# A minibinder on the helix of a lipid-binding protein

The starting design is a three-helix minibinder of 65 residues that lies against a helix of its target, a lipid-binding protein from the FCB group of bacteria.

Target sequence: MYIFLTLALFSLSLTNTYTVVPESSSIEWIGSKVTGSHNGFINLTSGTVSMKDNKIKKSELFVDMNSITNIDINSEGSRNYLIKHLKGEDFFDVENFPSSHIAFIQFNEDSTSTSLTCDITIKGITNRVEFPVDITLENETAVAKGSVVIDRTKHNIKYKSKTFFKEIGDKFIYDDFTLNFSIFAKLDKND

Starting design: SLQQLEDLFEMGRQIDDEEAMERYMATMARVMAGLEANGGNADAPDVLTEENDEELYKIFKPYIF

Backbone model:
């Protein structure tokens, strides 16, 4: 009579949830035209990241579109006019769309790189993007750094777009703009 | 403020379009008339009115981005 005591060792892999810390995070925007570029920052409102086995499983981020700044223009008057323009109907239309949203879709990894596929909602329009990311996990923190290129015309931001104003000559603004990000999040404590 | 007026004069150097320059000159003439009417007080609300600020914004918009 054999008594088989089978110990089923279940390796429980916990899902760890992190809360974004907006004041420790940064998003730099870079917009360009033929004759130069402008850059500044925009702030996160909130966000969460769920991690399992060192991979992102779920994440949402919210961006405060009213927080947009410029750092390269020295003249206060010109800087204020640029910010007014970016918040205006021809660009982000912040009065009607005060928040932008990023939703995680897929974690992509190969032998040389890590990238994310996300849905980005700007000006009420959602587009899927893929971009490289560097993720660092240490103790109770997660930091995601990278760069994403966004085609503003897919978000109905057509001001001085060469795609939509073919006779504009050299006065166009590039359709692509870049977001350089460093997203800092802290591990939620389970009670 | 005086700094705002100085900035507006300096920004005028960007204008390369004759119609935009005419609109800028006309608007700045109204601003300067407002400054004179207020005894040179650049902080008075009648100097850079909302209407004139909006016109200057529209004039400069193609040049700032």
């Amino acid at each position: 009579m054999y008594i088989f005591l089978t110990l089923a060792l279940f390796s429980l892999s916990l899902t760890n949830t992190y809360t974004v810390v907006p004041e420790s995070s940064s998003i730099e925007w870079i917009g360009s035209k033929v004759t130069g570029s402008h850059n500044g920052f925009i702030n996160l409102t909130s966000g969460t990241v769920s991690m399992k086995d060192n991979k992102i499983k779920k994440s949402e981020l919210f961006v405060d579109m009213n927080s947009i700044t410029n750092i390269d223009i020295n003249s206060e008057g010109s800087r204020n006019y640029l910010i007014k323009h970016l918040k205006g109907e021809d660009f982000f239309d912040v009065e009607n769309f005060p928040s932008s949203h990023i939703a995680f879709i897929q974690f992509n990894e190969d032998s040389t790189s890590t990238s994310l596929t996300c849905d980005i909602t700007i000006k009420g329009i959602t587009n899927r993007v893929e971009f490289p990311v560097d993720i660092t996990l240490e103790n109770e923190t997660a930091v995601a750094k990278g760069s994403v290129v966004i085609d503003r015309t897919k978000h109905n931001i057509k001001y001085k777009s060469k795609t939509f104003f073919k006779e504009i000559g050299d006065k166009f603004i590039y359709d692509d703009f870049t977001l350089n990000f460093s997203i800092f999040a802290k591990l939620d404590k389970n009670d | 403020s005086l700094q705002q007026l100085e900035d507006l004069f300096e920004m005028g150097r960007q204008i390369d379009d004759e119609e935009a320059m005419e609109r800028y000159m006309a608007t700045m003439a109204r601003v300067m008339a407002g400054l004179e009417a207020n005894g040179g007080n650049a902080d008075a609300p009648d100097v850079l009115t909302e209407e004139n600020d909006e016109e200057l914004y529209k004039i400069f918009k193609p040049y700032i981005f």

The binder's Leu8 and Met11, on helix 1, join Asp53, Tyr57, Phe60 and Ile64, on helix 3, around the target's Tyr81. Its Glu54 and Lys61 form salt bridges with target Lys84 and Asp90, respectively, and its terminal Phe65 rests on a largely nonpolar patch.

Nothing here has been assayed: the structures and all effects on binding are a model's predictions.

## Trial 1: glutamate 50 to proline, isoleucine 64 to leucine

Both substitutions fall in helix 3. Glu50 has no lasting target contact, while Ile64 touches target Tyr81 and Leu82 and hydrogen-bonds through its backbone to His38.

The pair is predicted to be helpful and becomes the running best. Leu64 keeps those contacts and adds target His85, perhaps because it branches farther from the backbone. Pro50 makes no steady contact but may share the credit.

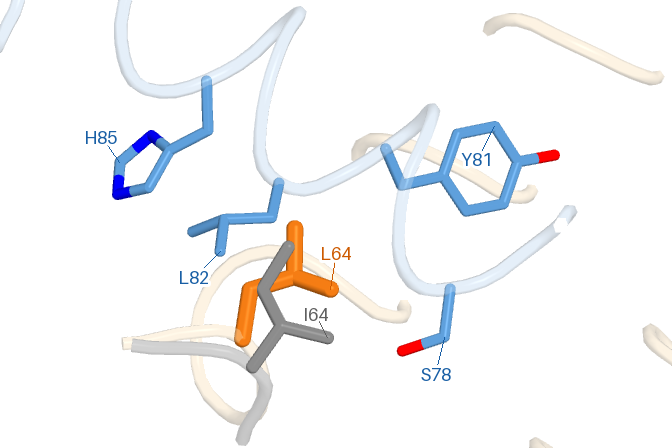
Isoleucine 64 to leucine, with the old side chain gray, the new one orange, and target Ser78, Tyr81, Leu82 and His85 blue. Throughout, dashed lines are the polar contacts of just the one model drawn; the discussion ignores those that don't recur across predictions.

## Trial 2: aspartate 53 to glutamine, leucine 64 to glutamine

The binder's Asp53 hydrogen-bonds to target Tyr81, and its Leu64 lies against Tyr81, Leu82 and His85.

This variant ranks far below the running best and cannot be placed reliably on the target. Removing a charge and making a packed side chain polar could both be costly.

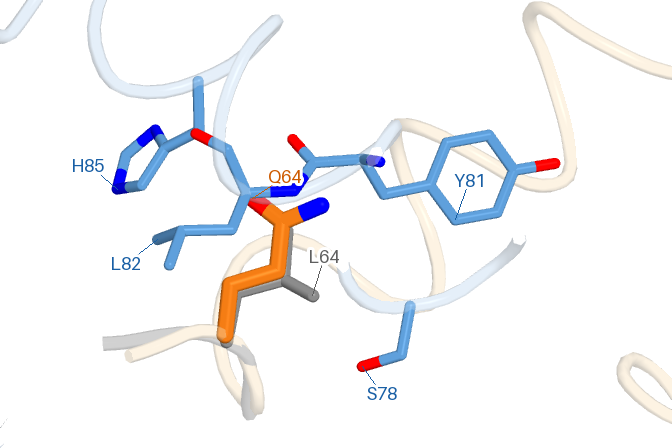
Leucine 64 to glutamine, overlaid on the earlier pose, with target Ser78, Tyr81, Leu82 and His85.

## Trial 3: methionine 11 to histidine, leucine 64 to isoleucine

From helix 1, Met11 touches target Ser78 and Tyr81, while Leu64 meets the target's Tyr81, Leu82 and His85.

The combination ranks lower. His11 hydrogen-bonds to Ser78 but leaves Tyr81, and Ile64 packs against Tyr81 alone. The new polar bond apparently fails to repay the lost packing.

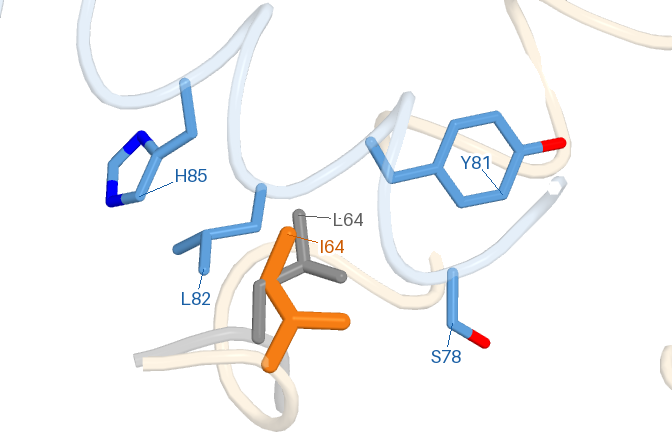
Leucine 64 to isoleucine beside target Ser78, Tyr81, Leu82 and His85.

## Trial 4: asparagine 52 to glutamine, tyrosine 57 to phenylalanine

On helix 3, Asn52 has no regular partner, whereas Tyr57 lies across target Tyr81, Lys84 and His85.

The design ranks higher, and both substitutions are carried forward. Phe57 keeps the same neighbours, Gln52 stays out of the interface, and binder Asp53 gains a salt bridge to Lys84. The ring therefore seems able to do its packing without the hydroxyl.

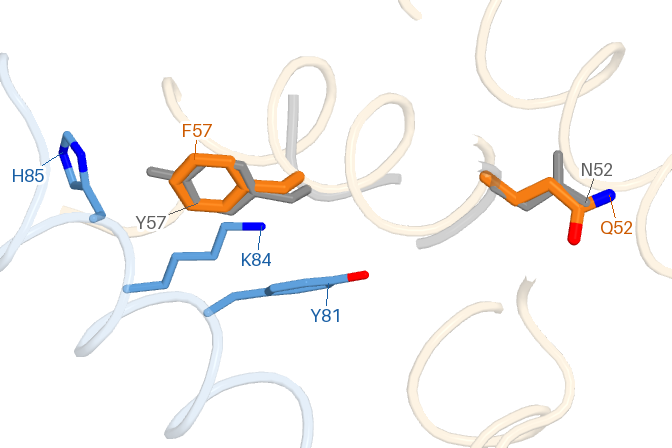
Tyrosine 57 to phenylalanine and asparagine 52 to glutamine, with target Tyr81, Lys84 and His85.

## Trial 5: leucine 48 to methionine, leucine 64 to phenylalanine

Leu48, in a binder loop, only grazes target Tyr81, while Leu64 sits against Tyr81, Leu82 and His85.

These substitutions are predicted to be very harmful, leaving no dependable pose. Both remain hydrophobic, which suggests a problem of shape, possibly a ring too bulky for position 64.

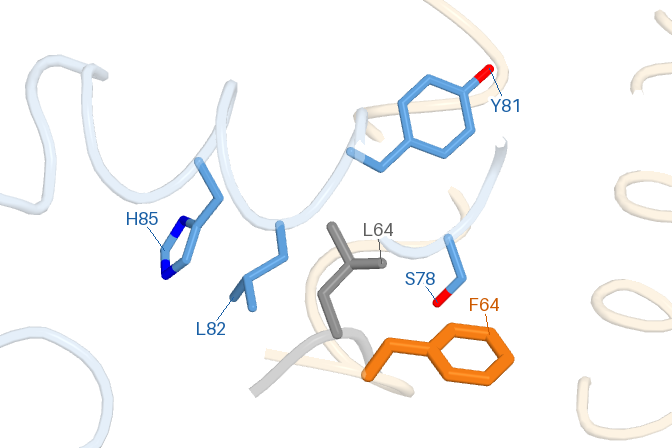
Leucine 64 to phenylalanine near target Ser78, Tyr81, Leu82 and His85.

## Trial 6: lysine 61 to isoleucine, proline 62 to valine

The binder's Lys61 pairs with target Asp90 and touches His85 and Tyr159. The backbone of neighbouring Pro62 hydrogen-bonds to target Lys160.

The variant ranks much lower, and its placement is uncertain. Isoleucine cannot form the salt bridge, and replacing proline may reshape the end of helix 3.

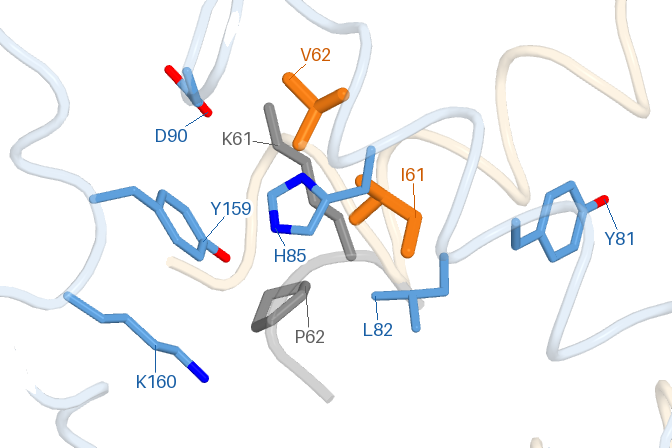
Lysine 61 to isoleucine and proline 62 to valine, overlaid on the earlier pose, with target His85, Asp90, Tyr159 and Lys160.

## Trial 7: leucine 48 to asparagine, phenylalanine 65 to leucine

Binder Leu48 brushes target Tyr81. The terminal Phe65 touches target Gly31, Ser32, His38, Leu82, Leu86 and Ile173, and its backbone bonds to Lys160.

The predicted effect is strongly harmful. The binder shifts: Asn48 meets target Thr35, Leu65 has no steady partner, and the links from Asp7 to target Gly77 and from Asp53 to target Lys84 disappear. Leucine may be too small to anchor the terminus, although Asn48 could also drive the move.

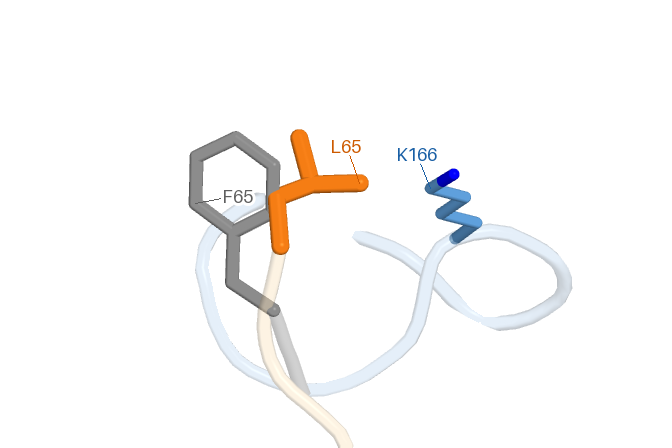
Phenylalanine 65 to leucine, with the old binder overlaid on the new pose and target Lys166 drawn.

## Trial 8: leucine 48 to tyrosine, aspartate 53 to phenylalanine

The binder's Leu48 skims target Tyr81, while its Asp53 hydrogen-bonds to that tyrosine and pairs with Lys84.

With both rings added, the design ranks far lower and finds no convincing pose. Phenylalanine can make neither of aspartate's polar interactions, and the extra bulk may crowd Tyr81.

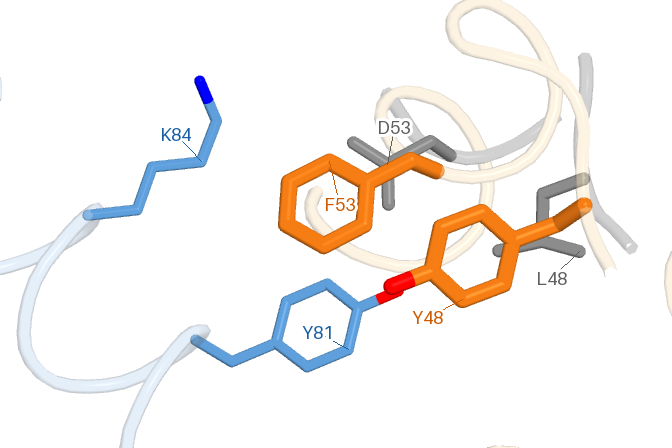
Aspartate 53 to phenylalanine and leucine 48 to tyrosine, with target Tyr81 and Lys84.

## Trial 9: leucine 48 to tryptophan, phenylalanine 57 to histidine

Binder Leu48 lies at the fringe of target Tyr81, and Phe57 rests on Tyr81, Lys84 and His85.

The pair is predicted to be very harmful, with no trustworthy placement. Histidine's smaller, more polar ring may pack poorly, though the large tryptophan could also be responsible.

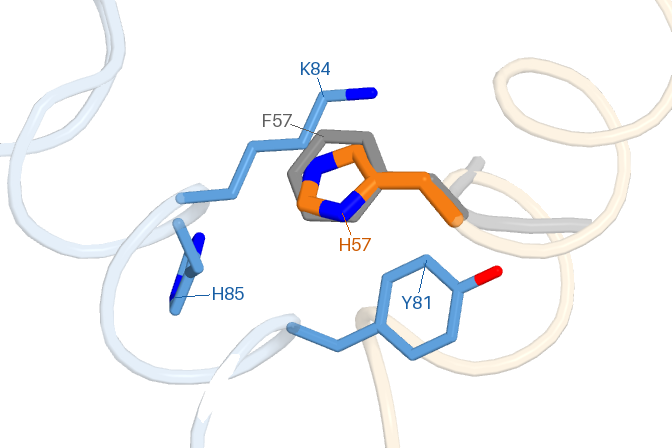
Phenylalanine 57 to histidine beside target Tyr81, Lys84 and His85.

## Trial 10: aspartate 7 to tyrosine, phenylalanine 65 to tryptophan

Asp7, on helix 1, hydrogen-bonds to target Ser75 and the backbone of Gly77. Binder Phe65 covers the patch around target Leu82 and Ile173.

This trial ranks lower. Trp65 stays on the patch and reaches target Trp29 and Lys33. Tyr7 settles against target Gly77, Ser78 and Tyr81, exactly the contacts that binder Met11 loses, so it may displace a better-fitting neighbour while giving up hydrogen bonds.

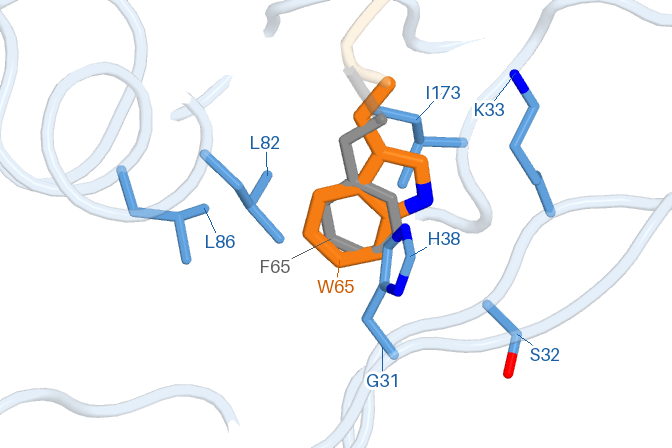
Phenylalanine 65 to tryptophan among target Gly31, Lys33, His38, Leu82, Leu86 and Ile173.

## Trial 11: threonine 27 to valine, phenylalanine 57 to tyrosine

Thr27, on helix 2, has no persistent target contact, while Phe57 touches target Tyr81, Lys84 and His85.

The substitutions are predicted to be harmless but bring no gain, and neither is kept. Val27 finds no partner, and Tyr57 packs as phenylalanine does. Binder Asp53 loses its salt bridge, and Phe65 exchanges contacts with target Leu86 and Lys160 for a backbone bond to His85. Either ring seems acceptable, which cautions against crediting trial 4 to phenylalanine alone.

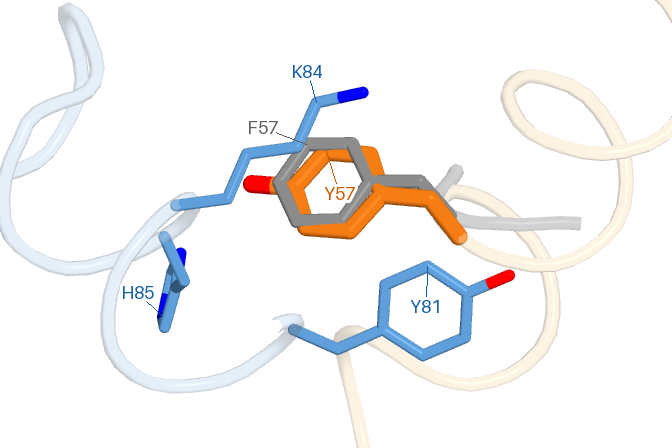
Phenylalanine 57 to tyrosine with target Tyr81, Lys84 and His85.

## Trial 12: methionine 11 to asparagine, aspartate 53 to glutamine

Binder Met11 lies along target Gly77, Ser78 and Tyr81, and Asp53 makes polar links to Tyr81 and Lys84.

The result ranks far lower, without a reliable pose. Neutral amides probably substitute poorly for a long nonpolar chain and a negative charge.

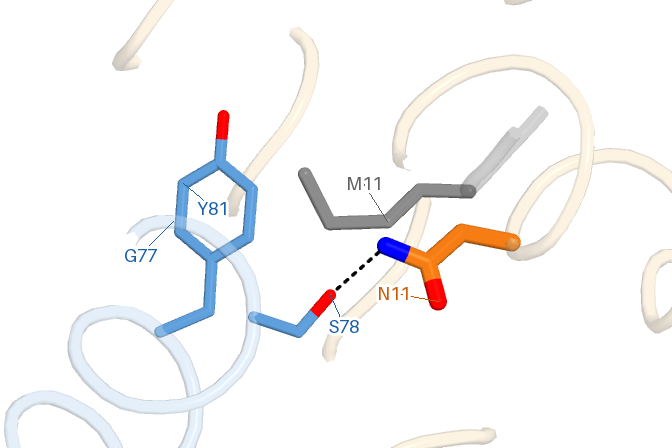
Methionine 11 to asparagine near target Gly77, Ser78 and Tyr81.

## Trial 13: aspartate 16 to tryptophan, phenylalanine 57 to alanine

Asp16, in a binder loop, forms a salt bridge with target Lys171. Phe57 spans the target's Tyr81, Lys84 and His85.

Together the changes are predicted to be severely harmful, and the binder's position becomes unclear. Alanine would leave a gap where the ring sits, and tryptophan cannot preserve the charge pair.

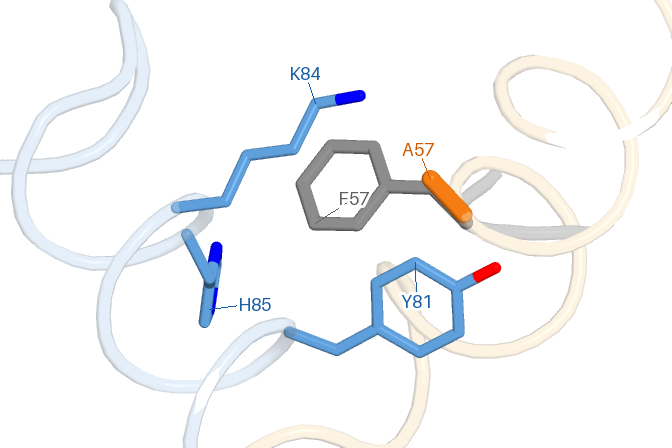
Phenylalanine 57 to alanine, overlaid on the earlier pose, with target Tyr81, Lys84 and His85.

## Trial 14: alanine 20 to aspartate, phenylalanine 60 to leucine

Ala20, on helix 2, makes no steady contact, while Phe60, on helix 3, leans on target Tyr81.

The variant ranks higher and becomes the running best. Leu60 still touches Tyr81, and Asp20 stays outside the interface. Binder Leu64 trades target Leu82 for Ser78, while Lys61 and Phe65 lose target Tyr159 and Ser32, respectively. These contacts do not explain the gain, but position 60 apparently needs no ring.

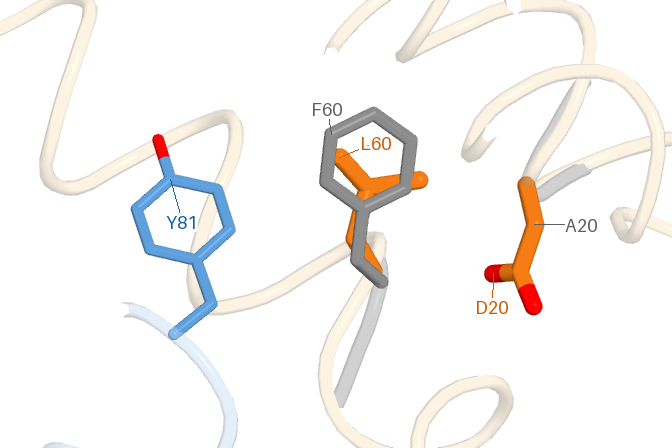
Phenylalanine 60 to leucine and alanine 20 to aspartate, with target Tyr81.

## Trial 15: phenylalanine 57 to glutamine, proline 62 to asparagine

The binder's Phe57 meets target Tyr81, Lys84 and His85, and its Pro62 makes a backbone bond to Lys160.

This pair ranks much lower and yields no credible placement. Glutamine lacks the ring's broad packing face, and asparagine may loosen a backbone that proline restrains.

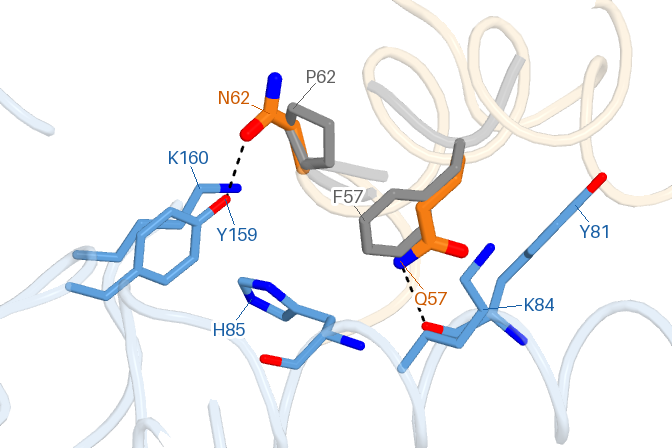
Phenylalanine 57 to glutamine and proline 62 to asparagine, with target Tyr81, Lys84, His85, Tyr159 and Lys160.

## Trial 16: phenylalanine 57 to tyrosine, phenylalanine 65 to histidine

Binder Phe57 rests on target Tyr81, Lys84 and His85. Phe65 now touches target Gly31, His38, Leu82 and Ile173, with a backbone bond to Lys33.

The change is predicted to be very harmful, leaving the pose unresolved. Because tyrosine is tolerated in trial 11, suspicion falls on His65, which may be too polar for its patch.

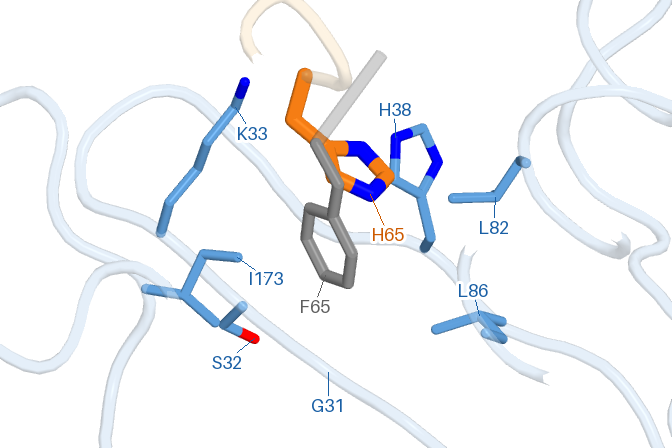
Phenylalanine 65 to histidine, overlaid on the earlier pose, with target Gly31, Lys33, His38, Leu82 and Ile173.

## Trial 17: methionine 11 to isoleucine, leucine 60 to lysine

Both binder residues touch target Tyr81, and Met11 also reaches Gly77 and Ser78.

The design ranks far lower. Both new side chains retain Tyr81, and binder Leu64 even gains target Leu82 and a backbone bond to Lys33, but Ile11 misses Gly77 and Ser78. Its shorter reach, or lysine's charge amid nonpolar packing, may account for the drop.

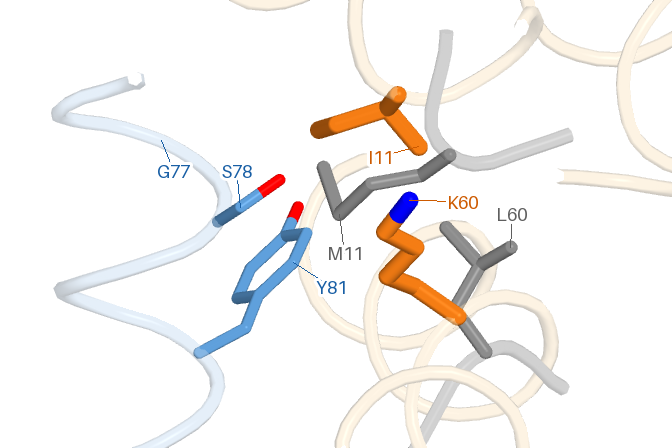
Methionine 11 to isoleucine and leucine 60 to lysine, with target Gly77, Ser78 and Tyr81.

## Trial 18: aspartate 53 to arginine, phenylalanine 65 to valine

Binder Asp53 bonds to target Tyr81 and Lys84, while Phe65 covers the target's Gly31, His38, Leu82 and Ile173.

The substitutions are predicted to be highly harmful, and no clear pose emerges. Arginine would likely repel Lys84, and valine offers much less surface than the ring.

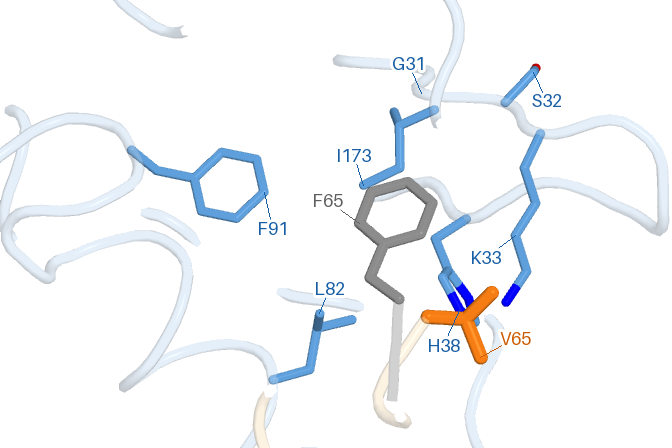
Phenylalanine 65 to valine, overlaid on the earlier pose, with target Gly31, His38, Leu82, Phe91 and Ile173.

## The resulting design and what the predictions favor

The best design overall comes from trial 14 and carries the substitutions of trials 1, 4 and 14: Asp20, Pro50, Gln52, Phe57, Leu60 and Leu64. It ranks far higher than the start, and its interface is predicted with confidence.

Final design: SLQQLEDLFEMGRQIDDEEDMERYMATMARVMAGLEANGGNADAPDVLTPEQDEELFKILKPYLF

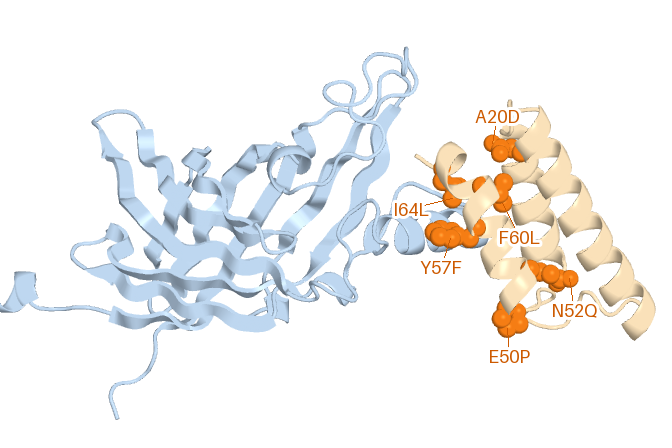
The whole final complex, with the target pale blue, the binder pale orange and side chains that differ from the start as orange spheres.

Because every trial pairs two substitutions, preferences at single positions remain inferences. The predictions favor a binder that surrounds the target's Tyr81 with well-fitted nonpolar side chains: flexible methionine at 11, phenylalanine or tyrosine at 57, and leucine at 60 and 64. At 65 they favor phenylalanine against the patch formed by target Gly31, His38, Leu82 and Ile173. Variants with leucine, valine or histidine there rank far lower, and the one with tryptophan also falls short.

Around this core, the favored design keeps polar partners. Binder Asp53 and Glu54 pair with target Lys84, Lys61 with target Asp90, and Asp16 with target Lys171. Hydrogen bonds join Asp53 to target Tyr81, Asp7 to target Ser75 and Gly77, and the Pro62 backbone to target Lys160.

The predictions argue against polar or undersized side chains in the core, against removing or reversing the charge at 53, and against replacing Pro62. Extra bulk at 48 or 64 also accompanies large predicted losses, so fit appears to matter more than size on this surface.